# Exploring antibody replacements against a DUF3006 protein

The target is a DUF3006 domain-containing protein from Halobacteria: MAADGTFTGVVDRFEADRAVVLLEADGETIDEIVLDKDRLPEDGRHVDAVLTIELEDGGIQEIAYEADETESRSERAQRRFDSLSQRPPTSEDDSGST

The starting antibody Fv, numbered sequentially along each chain, is: VH: DVQLVESGGGLVQPGGSRKLSCAASGFPVKEFVVHWVRQAPEKGLEWVAYISRGGDKKYYADTVKGRFTISRDNPKNTLFLQMTSLRSEDTAMYYCARASMINVDGPWAMGVWGAGTTVTVSS VL: DIQLTQSPASLAVSLGQRVTISCRASESLDYNGLSALQWYQQKPGQPPKLLIYAASILKSGVPARFSGSGSGTDFSLNIHPVEEDDIAMYFCQQSYSDHSTFGGGTKLEIK

Predicted starting complex, target first:
Amino acid sequence: MAADGTFTGVVDRFEADRAVVLLEADGETIDEIVLDKDRLPEDGRHVDAVLTIELEDGGIQEIAYEADETESRSERAQRRFDSLSQRPPTSEDDSGST
Amino acid sequence: DVQLVESGGGLVQPGGSRKLSCAASGFPVKEFVVHWVRQAPEKGLEWVAYISRGGDKKYYADTVKGRFTISRDNPKNTLFLQMTSLRSEDTAMYYCARASMINVDGPWAMGVWGAGTTVTVSS
Amino acid sequence: DIQLTQSPASLAVSLGQRVTISCRASESLDYNGLSALQWYQQKPGQPPKLLIYAASILKSGVPARFSGSGSGTDFSLNIHPVEEDDIAMYFCQQSYSDHSTFGGGTKLEIK
């Protein structure tokens, strides 16, 4: 059983020396938190980094960088972008798309 | 999809009792601290109470301590505010509000609010 | 309990102008290198909406024309440029103590 308070986090942005991380449950963002940048694993100190975050008793116990999931999400996003950019403009707005 | 819905408000006489409910959906409430905040008509916000994730620690504003009891039913994804010995100054809109689940490295904030339920204490 | 004093209590400004709302705490709100001070917007008939947490961190989805600053006991909410959608009450709130408190509120109107 996954430990209570284990969440997927995605680095959304940095504000000075702080990271804003979006927490996910079941593929949906359910919260946002702020962490010192130094609390992130070195490899996970970038936008879109996927993290596993263990919470215990109101505190962060562990933060792990998920390199494979980060790469997988990036590749999926790139494939989706490549597919859309190769499609001709839709017929309903072939000259006036917004 | 994250939502809080308060219920159980209404008209009550001074000295009376009322139990408010806060139903959470779209997230497991057991992972979050939840607060009650009230707002008297045409007035500002007043924090009322909060309860720890497990329900073992409860905090109350001095204005309600001894008269109000906060509780939670995590399996039902619901919180409660039991109010007793109600006074006219307890007349207010009552909101439940969810704090961020992470407060270890920084302050928490109330990021999710319900629409509120009104309690009116009047003779 | 920690008292929060907001000023002004109300103000009216023209569209496009800058608004600064002050919140002063009776004790320092510094906590682990951050400040336990939040700003909320409340439009008529609606619940409060979180704008800024930790004094200066903008909540996701809040327009960048909102900003917060300050530390210790003195904090400010800045709105620039002011838009019609910003007509609301604004409240500061401290989460430093287990007994949270709100400021008295500031009403913003467009003249």

The structures and binding effects described here, however plausible, are computed rather than measured.

## Trial 1: VH Ser100→Tyr, VL Leu58→Asn and VL Ser60→Gly

VH Ser100 hydrogen-bonds to target Asp31, the VL Leu58 backbone to target Arg13, and VL Ser60 to target Arg13 and Glu32. How do these replacements affect affinity?

Prediction: Affinity decreases. The variant has no reliable placement, though losing both serine hydroxyls plausibly costs hydrogen bonds. As after any losing trial, the replacements are dropped.

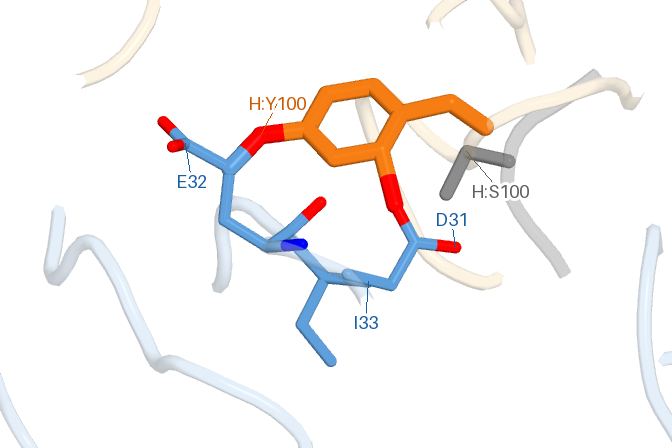
VH Ser100→Tyr near target Asp31, Glu32 and Ile33, with the old side chain gray, the new one orange and target residues blue. In every panel, a dashed line is a polar contact in that particular model; the text goes by what most predictions agree on, which may be fewer bonds.

## Trial 2: VH Phe32→Leu, VH Ile102→Asp and VL Leu58→Phe

VH Phe32 rests against target Ile30 and Asp31, and VH Ile102 against target Ile33, Leu55 and Ile60. VL Leu58 bonds to target Arg13. True or false: this variant binds more weakly?

Prediction: True, much more weakly. Its position is uncertain, but burying aspartate's charge among hydrophobic side chains is a likely liability.

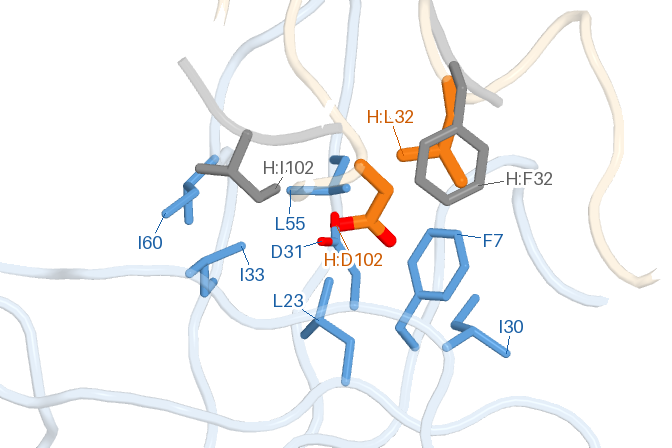
VH Ile102→Asp and Phe32→Leu, overlaid on the earlier pose, near target Ile30, Ile33, Leu55 and Ile60.

## Trial 3: VH Ile102→Val, VH Asn103→Arg and VL Leu34→Phe

In CDR-H3, VH Ile102 meets target Ile33, Leu55 and Ile60, while VH Asn103 grazes target Gly58. In CDR-L1, VL Leu34 contacts target Arg18. What binding outcome should we expect?

Prediction: Likely improved, making this the best design so far. VH Val102 retains target Ile33 and Ile60, and VH Arg103 pairs backbones with target Gly58. VL Phe34 covers target Arg18, Val34 and Leu35. Its broader surface may help, although the three effects cannot be separated.

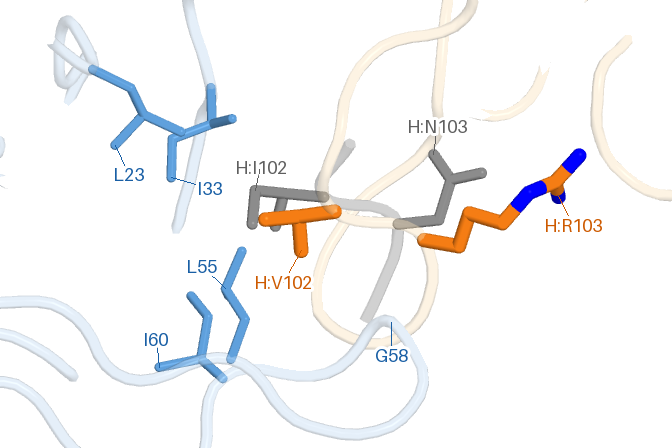
VH Ile102→Val and Asn103→Arg near target Ile33, Leu55, Gly58 and Ile60.

## Trial 4: VH Arg98→Gly, VH Ser100→Arg and VL Ala54→Ser

VH Arg98 forms a salt bridge with target Asp31 and bonds to the target's Ile30 backbone. VH Ser100 brushes target Asp31 and Glu32, and VL Ala54 skims target Val34. Will the target be bound less tightly?

Prediction: Yes, far less tightly. No dependable pose emerges. Glycine cannot make the salt bridge, and an arginine two positions along apparently does not compensate.

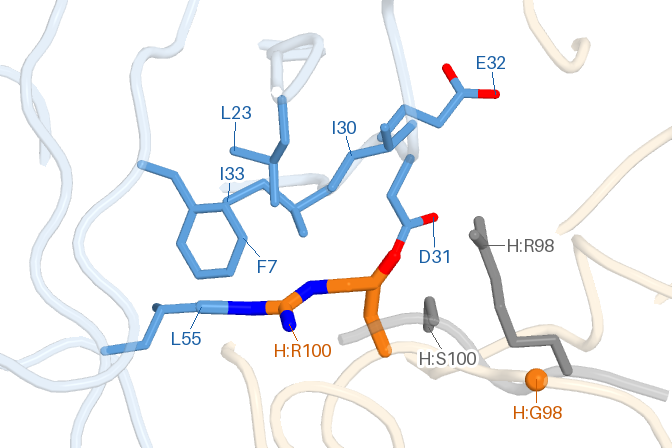
VH Ser100→Arg and Arg98→Gly near target Ile30, Asp31 and Glu32.

## Trial 5: VH Asp105→Lys and VL Phe34→Glu

VH Asp105 pairs with target Arg39 and bonds to the target's Ile60 backbone. VL Phe34 covers target Arg18, Val34 and Leu35. Does the variant hold on any differently?

Prediction: Yes, its grip weakens. VH Lys105 finds no stable partner. VL Glu34 gains a salt bridge to target Arg18 but sits near target Asp36, so repulsion and lost packing probably offset the gain.

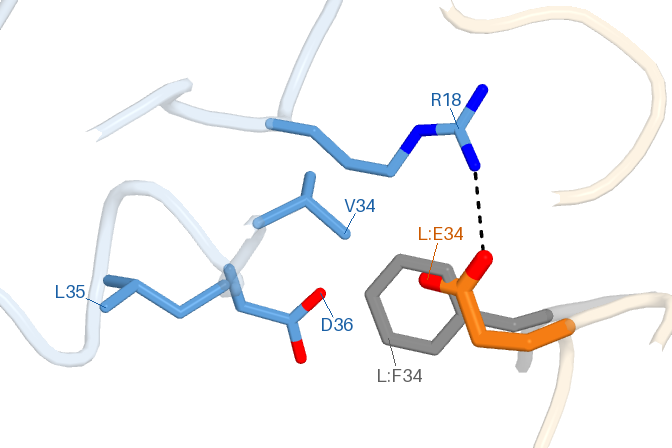
VL Phe34→Glu near target Arg18, Val34, Leu35 and Asp36.

## Trial 6: VH Arg98→Leu and VL Tyr53→Ile

VH Arg98 bonds to target Ile30 and Asp31. VL Tyr53, a framework residue, lies against target Glu32 and Val34 and hydrogen-bonds to the glutamate. Would you expect a looser hold?

Prediction: Yes, it loosens. VH Leu98 makes no lasting contact, while VL Ile53 keeps the packing without the hydrogen bond. Both remove polar partners that this acidic stretch seems to favor.

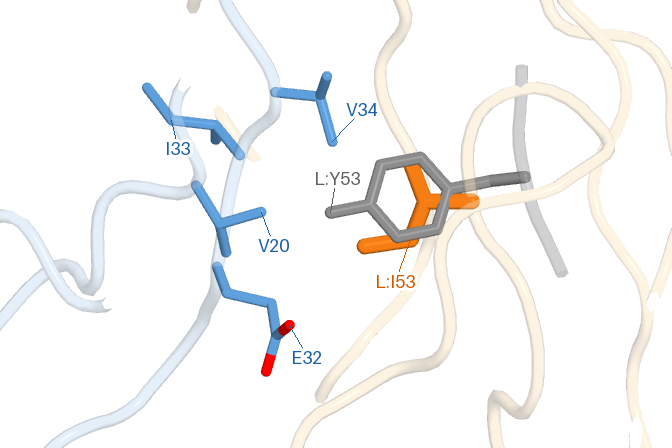
VL Tyr53→Ile near target Val20, Glu32 and Val34.

## Trial 7: VH Arg103→Asn and VL Leu58→Thr

Both old residues hydrogen-bond through their backbones, VH Arg103 to target Gly58 and VL Leu58 to target Arg13. What happens to affinity?

Prediction: Affinity increases, and this becomes the best design so far. Both bonds persist, so the contacts do not explain the gain. Restoring VH Asn103 does suggest that the Gly58 bond never required arginine.

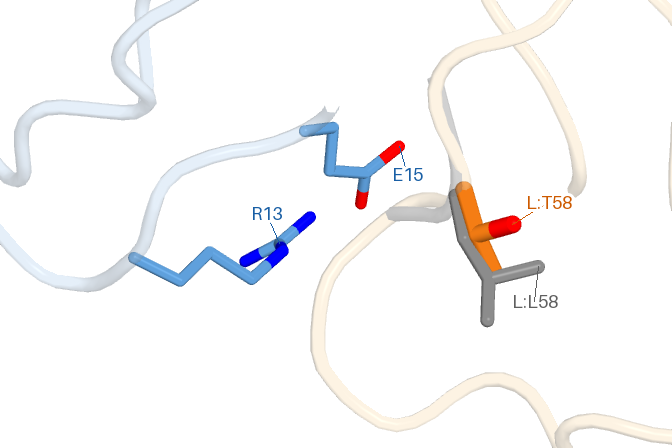
VL Leu58→Thr near target Arg13 and Glu15.

## Trial 8: VH Phe32→Trp and VL Phe34→Ala

VH Phe32, in CDR-H1, contacts target Ile30 and Asp31. VL Phe34 spans target Arg18, Val34 and Leu35. True or false: binding weakens?

Prediction: True, it weakens. VH Trp32 adds contact with target Phe7 and a hydrogen bond to target Asp31. However, VL Ala34 scarcely reaches target Arg18, and VH Val102 leaves its hydrophobic partners. The lost packing probably outweighs the additions.

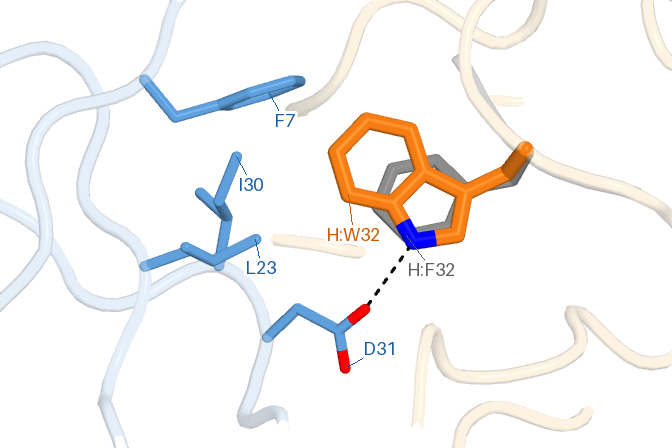
VH Phe32→Trp near target Phe7, Ile30 and Asp31.

## Trial 9: VH Arg53→Lys, VH Val104→Thr and VL Tyr53→Lys

VH Arg53, in CDR-H2, forms a salt bridge with target Asp57. VH Val104 lies along target Gly58 and Gly59, and VL Tyr53 against target Glu32 and Val34. How should binding compare with the best design so far?

Prediction: Likely severely impaired. The binder cannot be placed with confidence, leaving the cause open. Lysine may be a poor substitute for tyrosine's flat ring, even beside a glutamate.

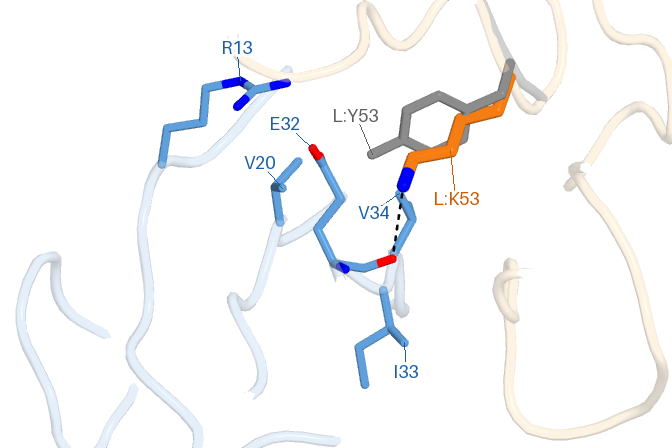
VL Tyr53→Lys near target Arg13, Glu32 and Val34.

## Trial 10: VH Ser100→Tyr, VH Met101→Leu and VL Thr58→His

VH Ser100 grazes target Asp31. VH Met101 bonds to that aspartate through its backbone and contacts target Phe7, Leu23 and Leu55. VL Thr58 bonds to target Arg13. Is the target bound less tightly?

Prediction: Yes, much less tightly. VL His58 keeps its bond and VH Tyr100 gains one to target Glu32, but VH Leu101 shifts to target Ile33. VH Val102 and Asn103 lose contacts, suggesting that CDR-H3 is displaced.

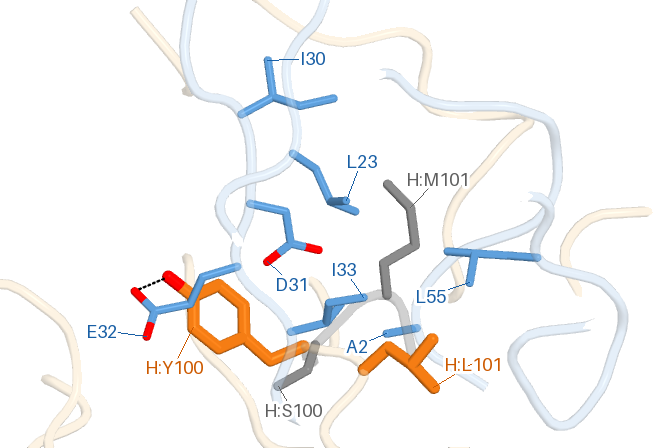
VH Met101→Leu and Ser100→Tyr near target Asp31, Glu32 and Ile33.

## Trial 11: VH Arg53→Leu and VL Phe34→Met

VH Arg53 pairs with target Asp57, and VL Phe34 covers target Arg18, Val34 and Leu35. Does swapping them change the binder's hold?

Prediction: Yes, it slips badly. VH Leu53 touches target Ala3 instead, and VL Met34 misses target Leu35. Losing both a charge pair and the ring's coverage is the likely cost.

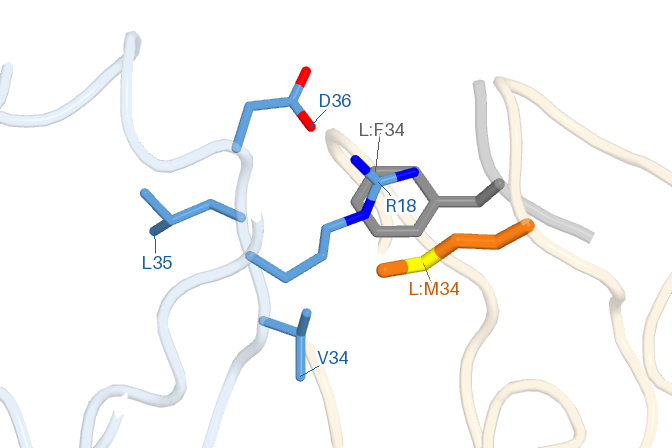
VL Phe34→Met near target Arg18, Val34 and Leu35.

## Trial 12: VH Phe27→Leu and VL Gly33→Leu

VH Phe27 leans on target Ile30, and the VL Gly33 backbone bonds to target Arg18. Should these replacements loosen the hold?

Prediction: Yes, considerably. Both contacts survive, and VL Leu33 also reaches target Asp36. Yet VH Glu31, Phe32 and Val104 lose interactions, so the new side chains may disturb how the loops sit.

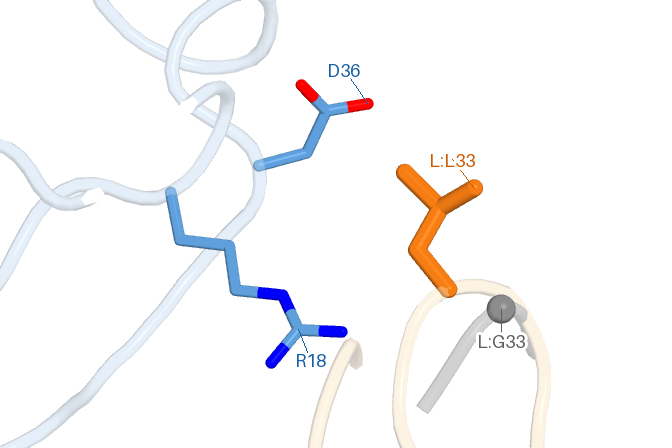
VL Gly33→Leu near target Arg18 and Asp36.

## Trial 13: VH Gly26→Ser, VH Arg53→Gly and VH Val102→Pro

VH Gly26 skims target Ile30, VH Arg53 pairs with target Asp57, and VH Val102 nestles against target Ile33, Leu55 and Ile60. What is the effect on affinity?

Prediction: Affinity falls sharply. VH Ser26 still skims the target, but VH Gly53 and Pro102 disengage. VH residues 103–105 lose hydrogen bonds to the target's backbone, perhaps because proline reshapes the loop.

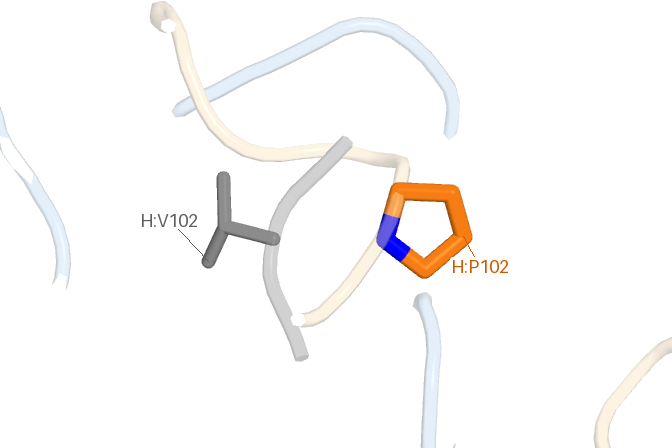
VH Val102→Pro, with the old binder overlaid on the new pose and no target residue close enough to draw.

## Trial 14: VH Phe32→Leu and VL Tyr53→Glu

VH Phe32 meets target Ile30 and Asp31, while VL Tyr53 meets target Glu32 and Val34. True or false: this pair makes a weaker binder?

Prediction: True, far weaker. VH Leu32 loses steady contact, and VL Glu53 only brushes its former neighbors. Both rings are gone, and target Glu32 probably disfavors another carboxylate nearby.

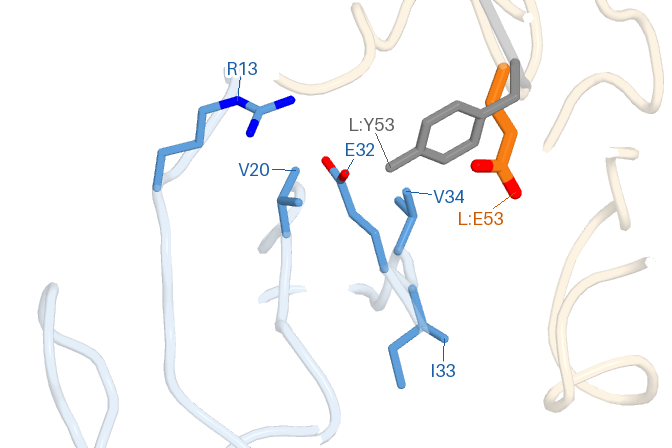
VL Tyr53→Glu near target Arg13, Glu32 and Val34.

## Trial 15: VH Glu31→Asp and VH Arg53→Phe

VH Glu31 rests on target Phe7, and VH Arg53 pairs with target Asp57. What is the expected binding outcome?

Prediction: Likely greatly impaired. VH Asp31 retains target Phe7, and VH Phe53 lies against target Asp57 and Gly58. That packing seems a poor exchange for the salt bridge, especially as VH Val104 and Asp105 lose hydrogen bonds.

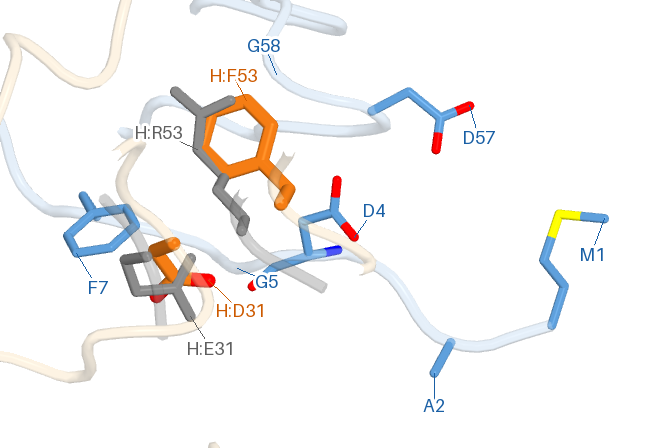
VH Arg53→Phe and Glu31→Asp near target Phe7, Asp57 and Gly58.

## Trial 16: VH Asp105→Phe and VL Ser60→Asn

VH Asp105 bonds to target Arg39 and Ile60, and VL Ser60 to target Arg13 and Glu32. Will binding be less tight?

Prediction: Yes, by a wide margin. VH Phe105 moves to target Val34, and VH Val104 loses target Gly58 and Gly59. VL Asn60 touches target Leu22 but keeps only its backbone bond to target Glu32. The new packing apparently cannot replace the polar links.

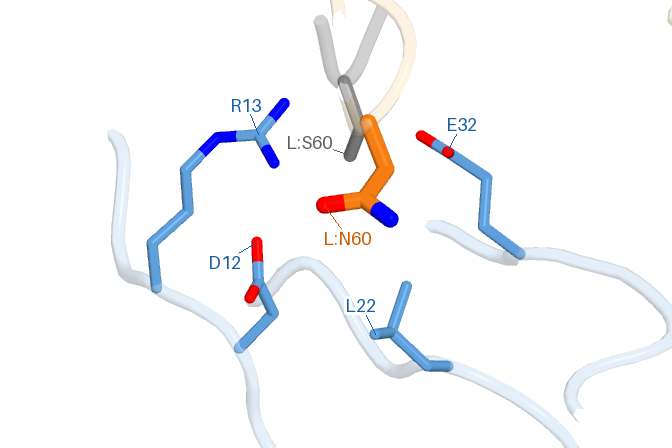
VL Ser60→Asn near target Arg13, Leu22 and Glu32.

## Trial 17: VH Met101→Ala and VH Gly106→Ala

VH Met101 contacts target Phe7, Leu23 and Leu55, and its backbone bonds to target Asp31. VH Gly106 has no consistent partner. Does this variant hold on differently?

Prediction: Yes, it holds on better and becomes the best design so far. VH Ala101 keeps the backbone bond, and VH Ala106 meets target Val34. VH Phe32 now reaches target Phe7, while VH Glu31 bonds to the target's Gly5 backbone despite nearing target Asp4. Less bulk may let CDR-H1 settle closer, though neither alanine is tested alone.

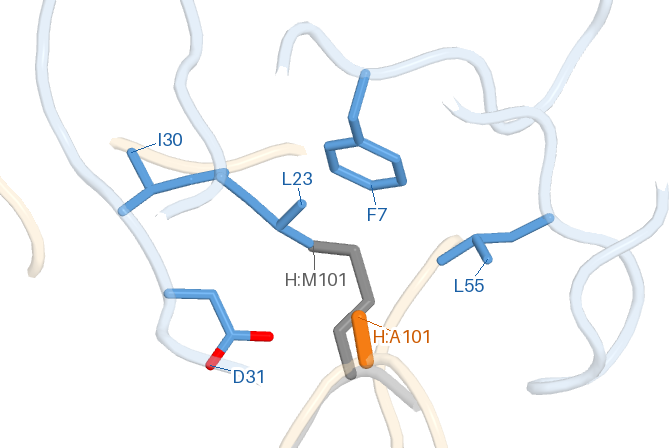
VH Met101→Ala near target Phe7, Leu23, Asp31 and Leu55.

## Trial 18: VH Gly26→Met, VH Asn103→Gln and VL Ile57→Lys

VH Gly26 grazes target Ile30, VH Asn103 pairs backbones with target Gly58, and VL Ile57 contacts target Glu15 and Val34. Would you expect the hold to loosen?

Prediction: Yes, drastically. With no trustworthy pose, the cause is unclear. Lysine may suit target Val34 poorly and be repelled by nearby target arginines.

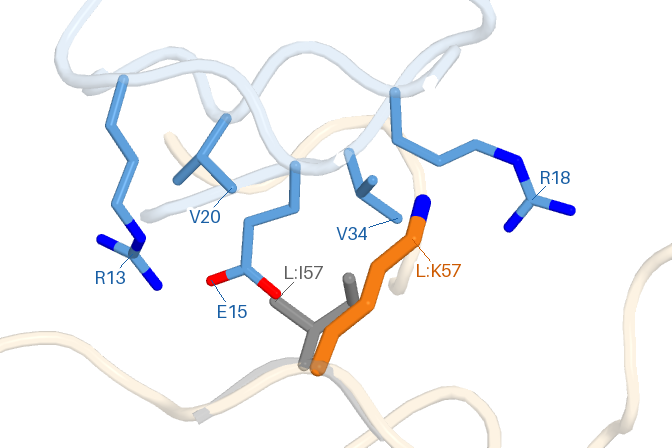
VL Ile57→Lys, overlaid on the earlier pose, near target Arg13, Glu15, Arg18 and Val34.

## The best design overall

The trial 17 design has a confidently modelled interface and is predicted to bind far better than the start. It carries VH Met101→Ala, Ile102→Val and Gly106→Ala, plus VL Leu34→Phe and Leu58→Thr.

Its sequence is: VH: DVQLVESGGGLVQPGGSRKLSCAASGFPVKEFVVHWVRQAPEKGLEWVAYISRGGDKKYYADTVKGRFTISRDNPKNTLFLQMTSLRSEDTAMYYCARASAVNVDAPWAMGVWGAGTTVTVSS VL: DIQLTQSPASLAVSLGQRVTISCRASESLDYNGFSALQWYQQKPGQPPKLLIYAASITKSGVPARFSGSGSGTDFSLNIHPVEEDDIAMYFCQQSYSDHSTFGGGTKLEIK

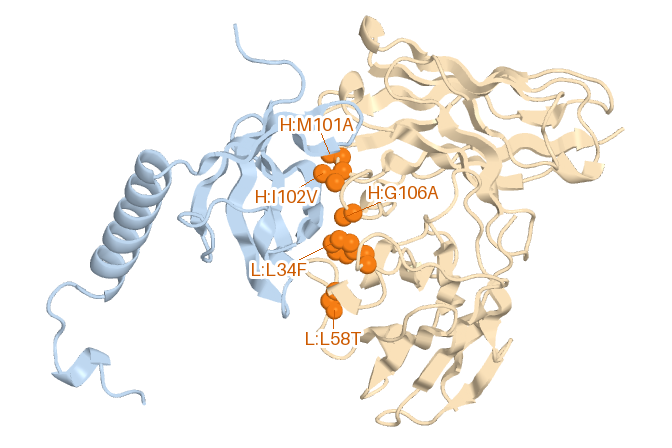
The whole final complex, with the target pale blue, the binder pale orange and side chains that differ from the start as orange spheres.

## What this target wants from a binder

Every trial combines replacements, so individual preferences are inferences. The predictions favor matched polar partners: VH Arg98 for target Asp31, VH Asp105 for target Arg39, VH Arg53 beside target Asp57, and hydroxyls at VL Tyr53 and Ser60 for target Glu32.

They also favor a compact CDR-H3. VH Val102 supplies a small hydrophobic side chain for target Ile33, Leu55 and Ile60, alanines suit VH 101 and 106, and the backbone of VH 103–104 pairs with target Gly58. Around that loop, rings provide coverage: VH Phe32 over target Phe7 and Ile30, and VL Phe34 over target Arg18, Val34 and Leu35.

The predictions argue against charge or proline at VH 102, bulk at VH 100 or VL 33, and acids at VL 34 or 53. They also discourage trading salt bridges for hydrophobic packing, or gaining a local contact while CDR-H3 loses its backbone hydrogen bonds.